# Fitting a minibinder to a helical face of glutamyl-tRNA amidotransferase

A threonine lay at the center of the site, a small side chain on a target helix with the binder's phenylalanines gathered around it. Alanine and leucine made a nonpolar patch beside it, and charged residues lined the edges. The target was glutamyl-tRNA amidotransferase from Burkholderia ubonensis, possibly a single domain of it, and the binder was a 71-residue minibinder.

Target sequence: MTTLIERIRQDALAARKARETEKGTFLITLLAEAAKVGKDDGNRESTDAEVTAVIKKFIKNTDETLRALGDKAPESRARLEAELAILQAYLPRQATEDEVRASVARYVAELLERNPKQMGVVMGKLNAEFDGNFDKGLASKLVKEALAG

Starting binder sequence: GVDFEKIKEDLDLILDVFEEFKKENPDSDLNTPEDFFHFFYGRGRPDLADISNEDYDRLKALVKKRYEELQ

Predicted complex (target, then binder):
């Protein structure tokens, strides 16, 4: 079974061979940051959990920069969007807000009784549907609102 | 090498984006102009892939200096 950091390393090499220079350069930067975690903590290999945390930090910073960039610098926007897509491919797909809203509405409509005690039932159904890959804070807020109304 | 004149042309735009970024994200760990420059502009660029540490430090110093001038 290939570790996440080894997968990033292999993808960086593949991008170089394919003459995808921007992707290759970006992946080498990601690899260096991911590897640094374990190196700084006893000169060991970074774990998949640690590499995932680095990827999520990159995604967060990239999303924030894209919002600040707005319509300015279209080439930089395109580059950051491409990098965001690369990063997201290493993580399980997260359910969108629209998908979560739709599922919450459906699961609440299936309940025989709408009361706050049903929060766990609905959250459990969401977790089963999305395999835990959704914004749990958003979902909790939406379920609470739906059960109160 | 590195095209410092091209970067100087882009710098005021980069710093304008940084000010908007800071306004919307006050708790971000990207809270210096040189760290934001690295994240937004410097990382992942093929034209900077072989840059020496000295030249990259020079770029970061230029970013910091320009930011201080605009304050």
């Amino acid at each position: 079974m290939t570790t996440l950091i080894e997968r990033i390393r292999q993808d960086a090499l593949a991008a170089r061979k394919a003459r995808e220079t921007e992707k290759g350069t970006f992946l080498i930067t990601l690899l260096a940051e991911a590897a640094k975690v374990g190196k700084d903590d006893g000169n060991r290999e970074s774990t998949d959990a640690e590499v995932t945390a680095v990827i999520k930090k990159f995604i967060k910073n990239t999303d924030e920069t894209l919002r600040a960039l707005g319509d300015k610098a279209p080439e930089s926007r395109a580059r950051l969007e491409a990098e965001l897509a690369i990063l997201q491919a290493y993580l399980p797909r997260q359910a969108t807000e629209d998908e979560v809203r739709a599922s919450v509405a459906r699961y609440v409509a299936e309940l025989l009784e709408r009361n706050p005690k049903q929060m766990g039932v609905v959250m459990g159904k969401l977790n089963a549907e999305f395999d835990g890959n959704f914004d749990k804070g958003l979902a909790s807020k939406l379920v609470k609102e739906a059960l109160a109304g | 090498g590195v095209d410092f004149e091209k970067i100087k042309e882009d710098l005021d735009l980069i710093l304008d984006v940084f000010e908007e970024f800071k306004k919307e994200n006050p708790d971000s760990d990207l809270n210096t102009p040189e760290d934001f420059f690295h994240f937004f502009y410097g990382r992942g660029r093929p034209d900077l892939a072989d840059i020496s540490n000295e030249d990259y430090d020079r770029l970061k110093a230029l970013v910091k200096k320009r930011y201080e001038e605009l304050q």

Every structure, and every judgment that binding rose, fell or held, came from computation rather than measurement.

In the starting model, the binder's first two helices covered that threonine, Thr65. The loop between them reached target Lys57 and Asn61, while binder Arg43, just past helix 2, reached target Glu83. Each candidate was built on the running best, and its replacements were carried forward only if it came out ahead.

## The interface rim and the connecting loop

The first candidate was E20K/F36L. Binder Glu20, in helix 1, had rested against target Ala68, and Phe36, in helix 2, against target Thr65. Compared with the starting design, predicted binding was weaker. The candidate could not be placed reliably on the target, so there were no new contacts to read. Leucine may have covered Thr65 less fully, or the charge reversal may have been unfavorable near target Lys72, but the effects could not be separated.

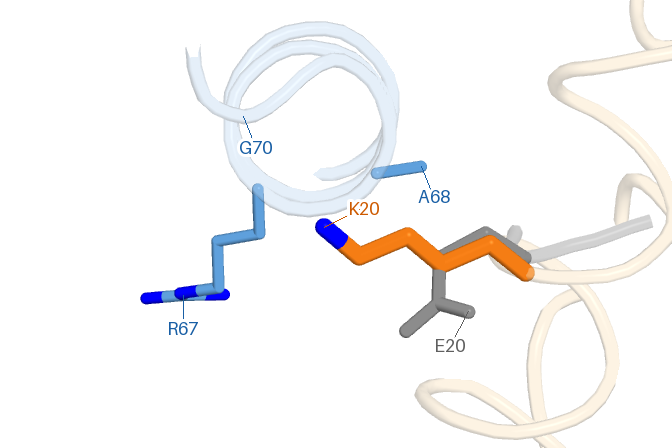
E20K beside target Arg67, Ala68 and Gly70, with the old side chain in gray, the new one in orange and target residues in blue. Only one of the repeated predictions is pictured each time, with dashes for its possible hydrogen bonds; the discussion ignores those that don't recur across predictions.

D29H/A49P changed two binder loop residues: Asp29, which formed a salt bridge with target Lys57, and Ala49, which grazed target Thr25. This variant's modelled engagement with the target faded sharply, and its position became uncertain. A mostly neutral histidine would be a poor substitute in a salt bridge, and proline may have restricted the backbone of its loop. Either could have been responsible.

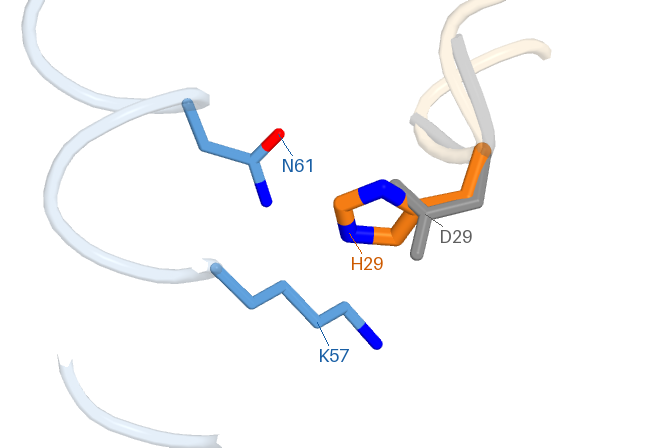
D29H, overlaid on the earlier design's pose, with target Lys57 and Asn61.

L30S replaced the binder loop leucine that lay against target Asn61. With it introduced, the computed verdict for binding was severe impairment. No dependable arrangement of the complex emerged. Serine is short and polar, so it probably gave up packing that held the loop against the target or against the binder's own helices. The starting design remained the running best.

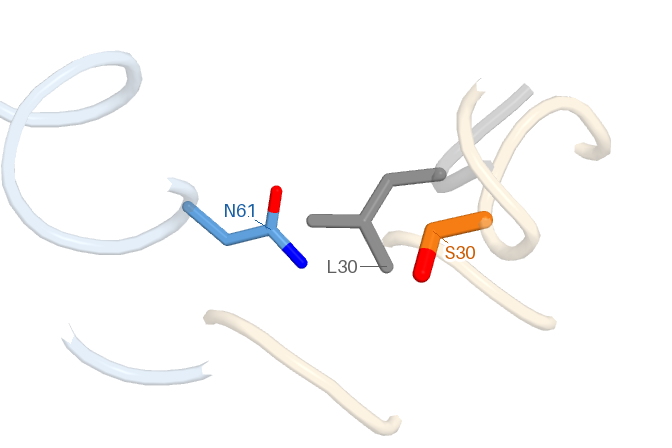
L30S next to target Asn61.

## The Ser76 pocket and nearby Lys72

F40Y added a hydroxyl to binder Phe40, whose ring sat among target Thr65, Leu69, Ser76 and Leu80, with a backbone hydrogen bond linking the residue to Arg79. The predicted affinity class for F40Y was improved, and it became the running best. Tyr40 kept those contacts and added a hydrogen bond to target Ser76. Tyrosine plausibly suited a largely nonpolar pocket with a serine in its wall, since it offered a polar partner without giving up the ring.

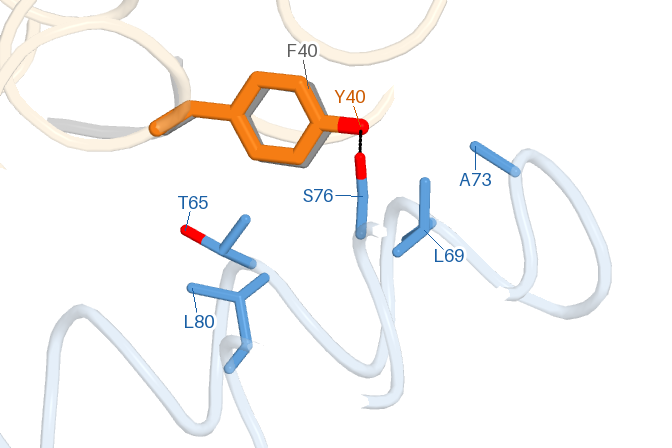
F40Y among target Thr65, Leu69, Ala73, Ser76 and Leu80.

D16E lengthened the binder's helix 1 aspartate that paired with target Lys72. Its binding outlook was computed to be about neutral, and it was not retained. Glu16 made the same salt bridge, suggesting that the flexible lysine could meet either acid.

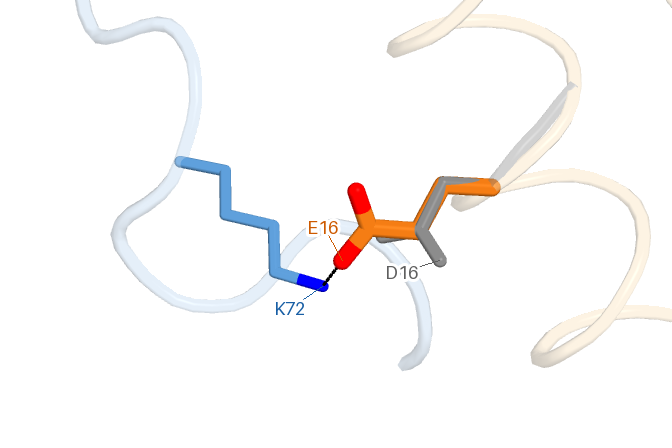
D16E opposite target Lys72.

## The central patch around Thr65

F21R/Y40L/R43Y/R45N spanned much of the interface. Binder Phe21 had lain over target Glu64 and Thr65, and Tyr40 had filled the Ser76 pocket. Binder Arg43 had contacted target Phe26, Thr29 and Phe58 while pairing with Glu83, and binder Arg45 had brushed target Thr25. The expected affinity trailed that of the running best by a wide margin. The model settled on no clear binding mode. A charge entering the central patch, a ring leaving the pocket and the removal of Glu83's partner were all plausible causes, though none was isolated.

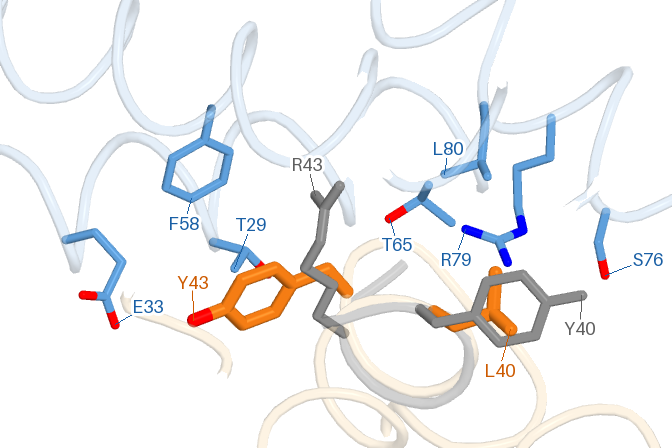
R43Y and Y40L with target Thr29, Glu33, Phe58, Thr65, Ser76, Arg79 and Leu80.

F21W enlarged the helix 1 ring that covered target Glu64 and Thr65. Against the running best, predicted binding was much weaker, and the binder's placement was unreliable. The space between binder and target helices probably could not accommodate the larger indole.

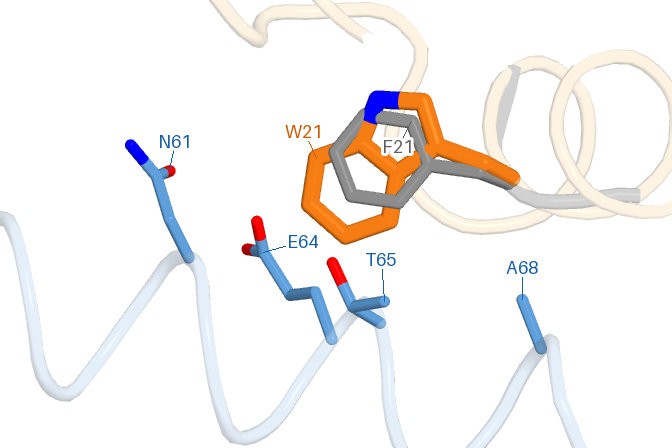
F21W, overlaid on the earlier design's pose, with target Asn61, Glu64, Thr65 and Ala68.

V17I/F21L changed the same phenylalanine together with binder Val17, which sat a turn away against target Ala68 and Leu69. The variant's modelled engagement intensified, and both replacements joined Tyr40 in the running best. Ile17 and Leu21 kept their predecessors' partners. Elsewhere, hydrogen bonds appeared from binder Ser28 to target Glu64 and from binder Asp29 to target Asn61, and binder Phe39 reached Thr65. Redistributing bulk along helix 1 may have let the binder sit closer, although neither replacement was tested alone.

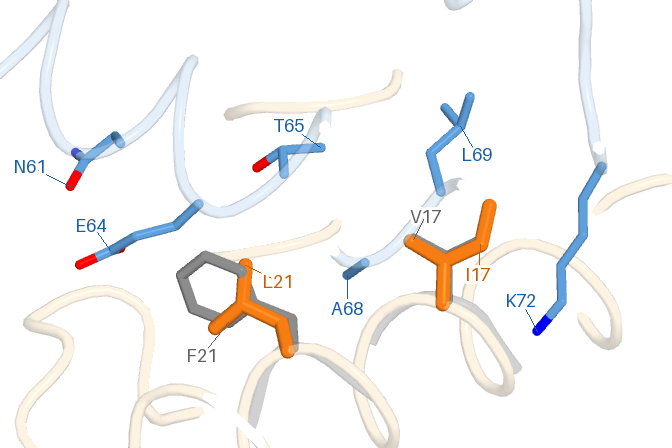
V17I and F21L facing target Asn61, Glu64, Thr65, Ala68, Leu69 and Lys72.

F36Y/R45V altered binder Phe36, which leaned on target Thr65, and the loop residue Arg45, which had earlier brushed target Thr25. The computed verdict for binding was a large impairment, with no trustworthy structure for the complex. The new hydroxyl may have been buried without a partner, or the branched valine may have distorted the loop.

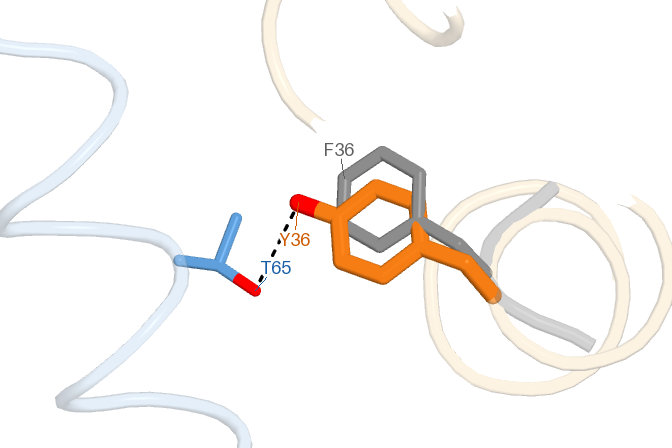
F36Y beside target Thr65.

## The flanks at Lys72 and Asn61

L13E put an acid in place of the binder's helix 1 leucine that lay along target Lys72. Its predicted affinity class was essentially unaltered, so the running best stood. Glu13 only skimmed target Lys72 and Ala73 and formed no salt bridge. The leucine's packing at this edge apparently mattered little, or loose charge attraction made up for its loss.

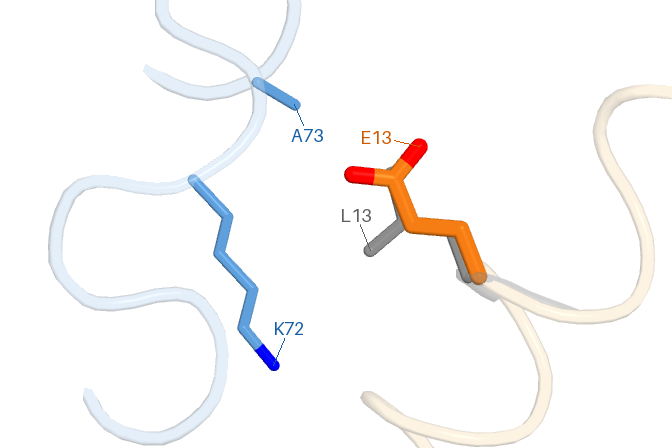
L13E near target Lys72 and Ala73.

L13E/A61E repeated that replacement and also changed binder Ala61, a helix 3 residue with no lasting target contact. The modelled binding outlook was again about neutral, and neither replacement was kept. Glu13 made the same glancing contacts, and Glu61 stayed out of the interface, consistent with the lack of effect.

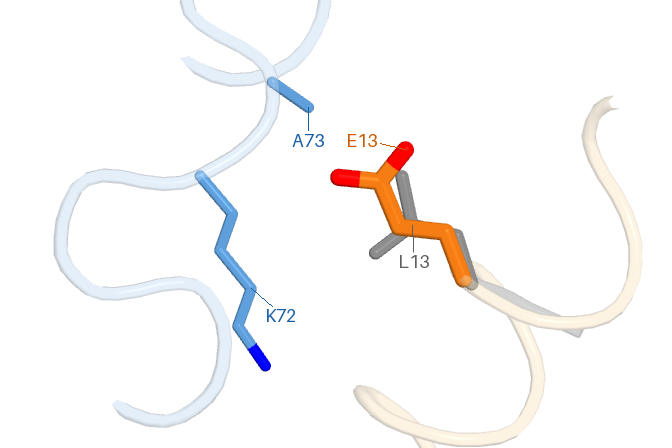
L13E from the L13E/A61E candidate, with target Lys72 and Ala73.

L30F/F39A changed binder Leu30, which touched target Asn61, and binder Phe39, which spanned target Asn61, Thr62 and Thr65. The expected affinity fell short of the running best's. Phe30 still met Asn61, but Ala39 no longer held any steady contact. Binder Asp29 lost its salt bridge to Lys57 and its hydrogen bond to Asn61, and binder Arg43 came away from target Thr29. The Phe39 ring may have braced this region, or the bulkier Phe30 may have displaced the loop.

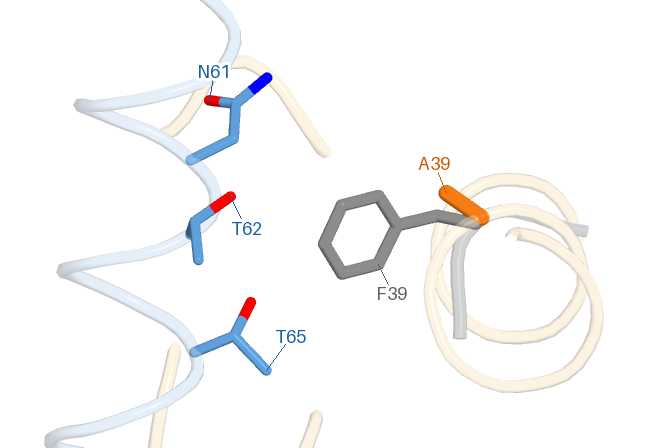
F39A opposite target Asn61, Thr62 and Thr65.

D16E was then tried on the current running best, where binder Asp16 no longer made steady contact with the target. Predicted binding was roughly equivalent, and the candidate was set aside. Glu16 restored the salt bridge to target Lys72, while binder Arg43 lost its packing against target Thr29. An exposed ion pair competes with water, which may explain why regaining it counted for little.

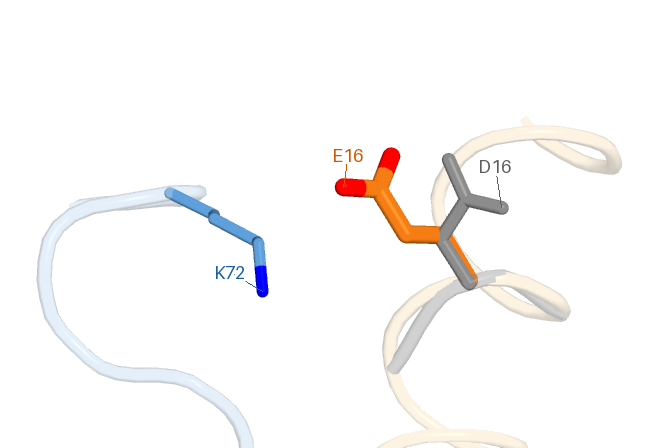
D16E in the Ile17/Leu21 background, with target Lys72.

## Helix 2 and the surrounding surface

D16E/E24N/D47E/A61E changed binder positions in helix 1, the loop after helix 2, and helix 3, none of which consistently touched the target. This variant's modelled engagement strengthened, and all four replacements entered the running best. Glu16 paired with target Lys72 and Asn24 grazed target Ala68, while Glu47 and Glu61 found no steady partners. A backbone hydrogen bond between binder Arg43 and target Arg79 disappeared. Because D16E and A61E had each appeared in neutral candidates, the gain may have come from E24N, D47E or the combination. The contacts did not explain it.

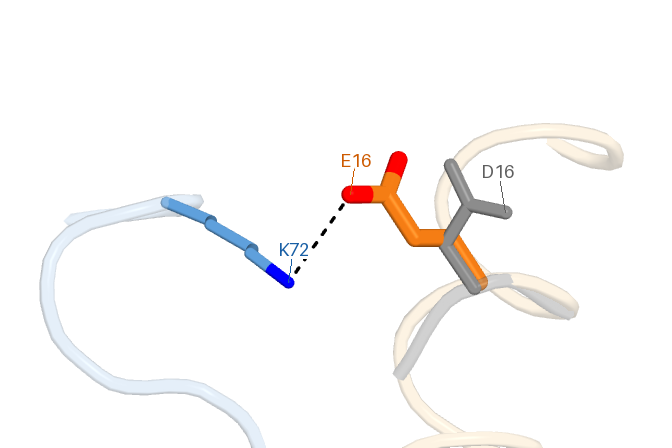
D16E from the D16E/E24N/D47E/A61E candidate, with target Lys72.

Y40F/G42A removed the hydroxyl through which binder Tyr40 bonded to target Ser76 and added a methyl at Gly42, a helix 2 residue without a regular target partner. The computed verdict for binding was no appreciable change, so Tyr40 and Gly42 stayed. Phe40 kept the pocket packing but lost the hydrogen bonds to target Ser76 and Arg79, and Ala42 made no steady contact. Binder Asp29 traded its bond to Asn61 for packing against Lys57. Either helix-favoring alanine offset a loss, or the hydroxyl mattered less in this background.

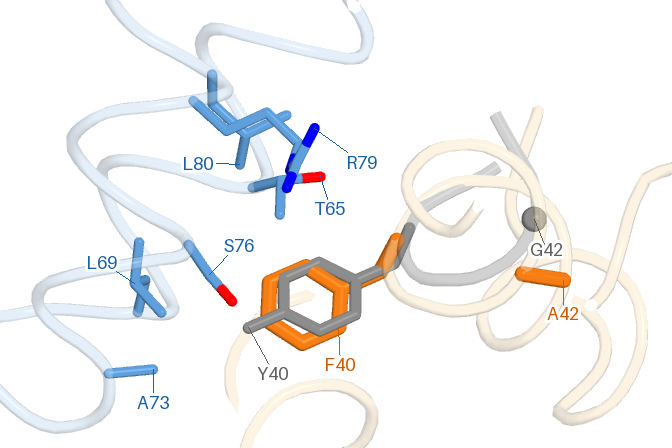
Y40F and G42A with target Thr65, Leu69, Ala73, Ser76, Arg79 and Leu80.

D35K/V63A reversed a charge in binder helix 2 and shortened a side chain in helix 3, at positions with no persistent target contact. The predicted affinity class was improved, and both replacements were carried forward. Neither new residue engaged the target steadily. Binder Asp29 gained packing against Lys57 but lost its bond to Asn61, binder Phe39 left Thr65, and binder Arg43 came near the like-charged target Arg79. These shifts did not account for the gain, which may have arisen indirectly through the binder's fold or charge distribution.

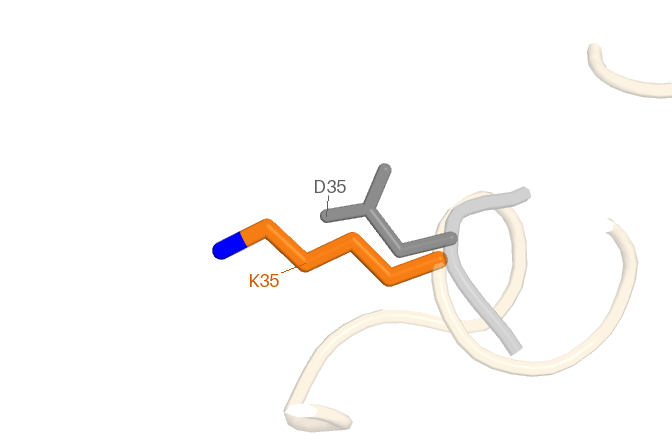
D35K on the binder, with no target residue near enough to be drawn.

## The interface as a whole

That candidate was the best overall, with predicted binding far better than the start's and a confidently modelled interface. It carried D16E/V17I/F21L/E24N/D35K/F40Y/D47E/A61E/V63A.

Final binder sequence: GVDFEKIKEDLDLILEIFEELKKNNPDSDLNTPEKFFHFYYGRGRPELADISNEDYDRLKELAKKRYEELQ

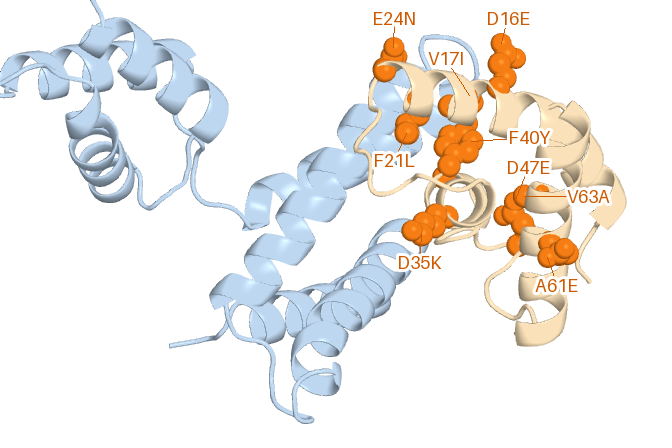
The whole final complex, with the target in pale blue, the binder in pale orange and side chains that differ from the start as orange spheres.

The predictions favored closely fitted nonpolar cover over target Thr65, Ala68 and Leu69. On binder helix 1, that meant isoleucine at 17 together with leucine at 21. On helix 2, it meant an aromatic ring at 40, where tyrosine could also bond to target Ser76, although phenylalanine did about as well when paired with Ala42. Binder Phe36 and Phe39 completed the cover, and every candidate that altered either fared worse, though always with another replacement present.

Around that center, the favored designs kept a hydrophobic residue at binder position 30 against target Asn61, aspartate at 29 for target Lys57, and arginine at 43 for target Phe26 and Glu83. Those two salt bridges were never tested alone. The Lys72 edge was more permissive, accepting leucine or glutamate at binder position 13 and either acid at 16. Positions outside the interface were also worth varying, since some predicted gains came without an explanatory contact.

The predictions argued most directly against tryptophan at binder position 21 and serine at 30, which suggests that a binder for this site should avoid both crowding the central helix and stripping nonpolar bulk from the loop beside it.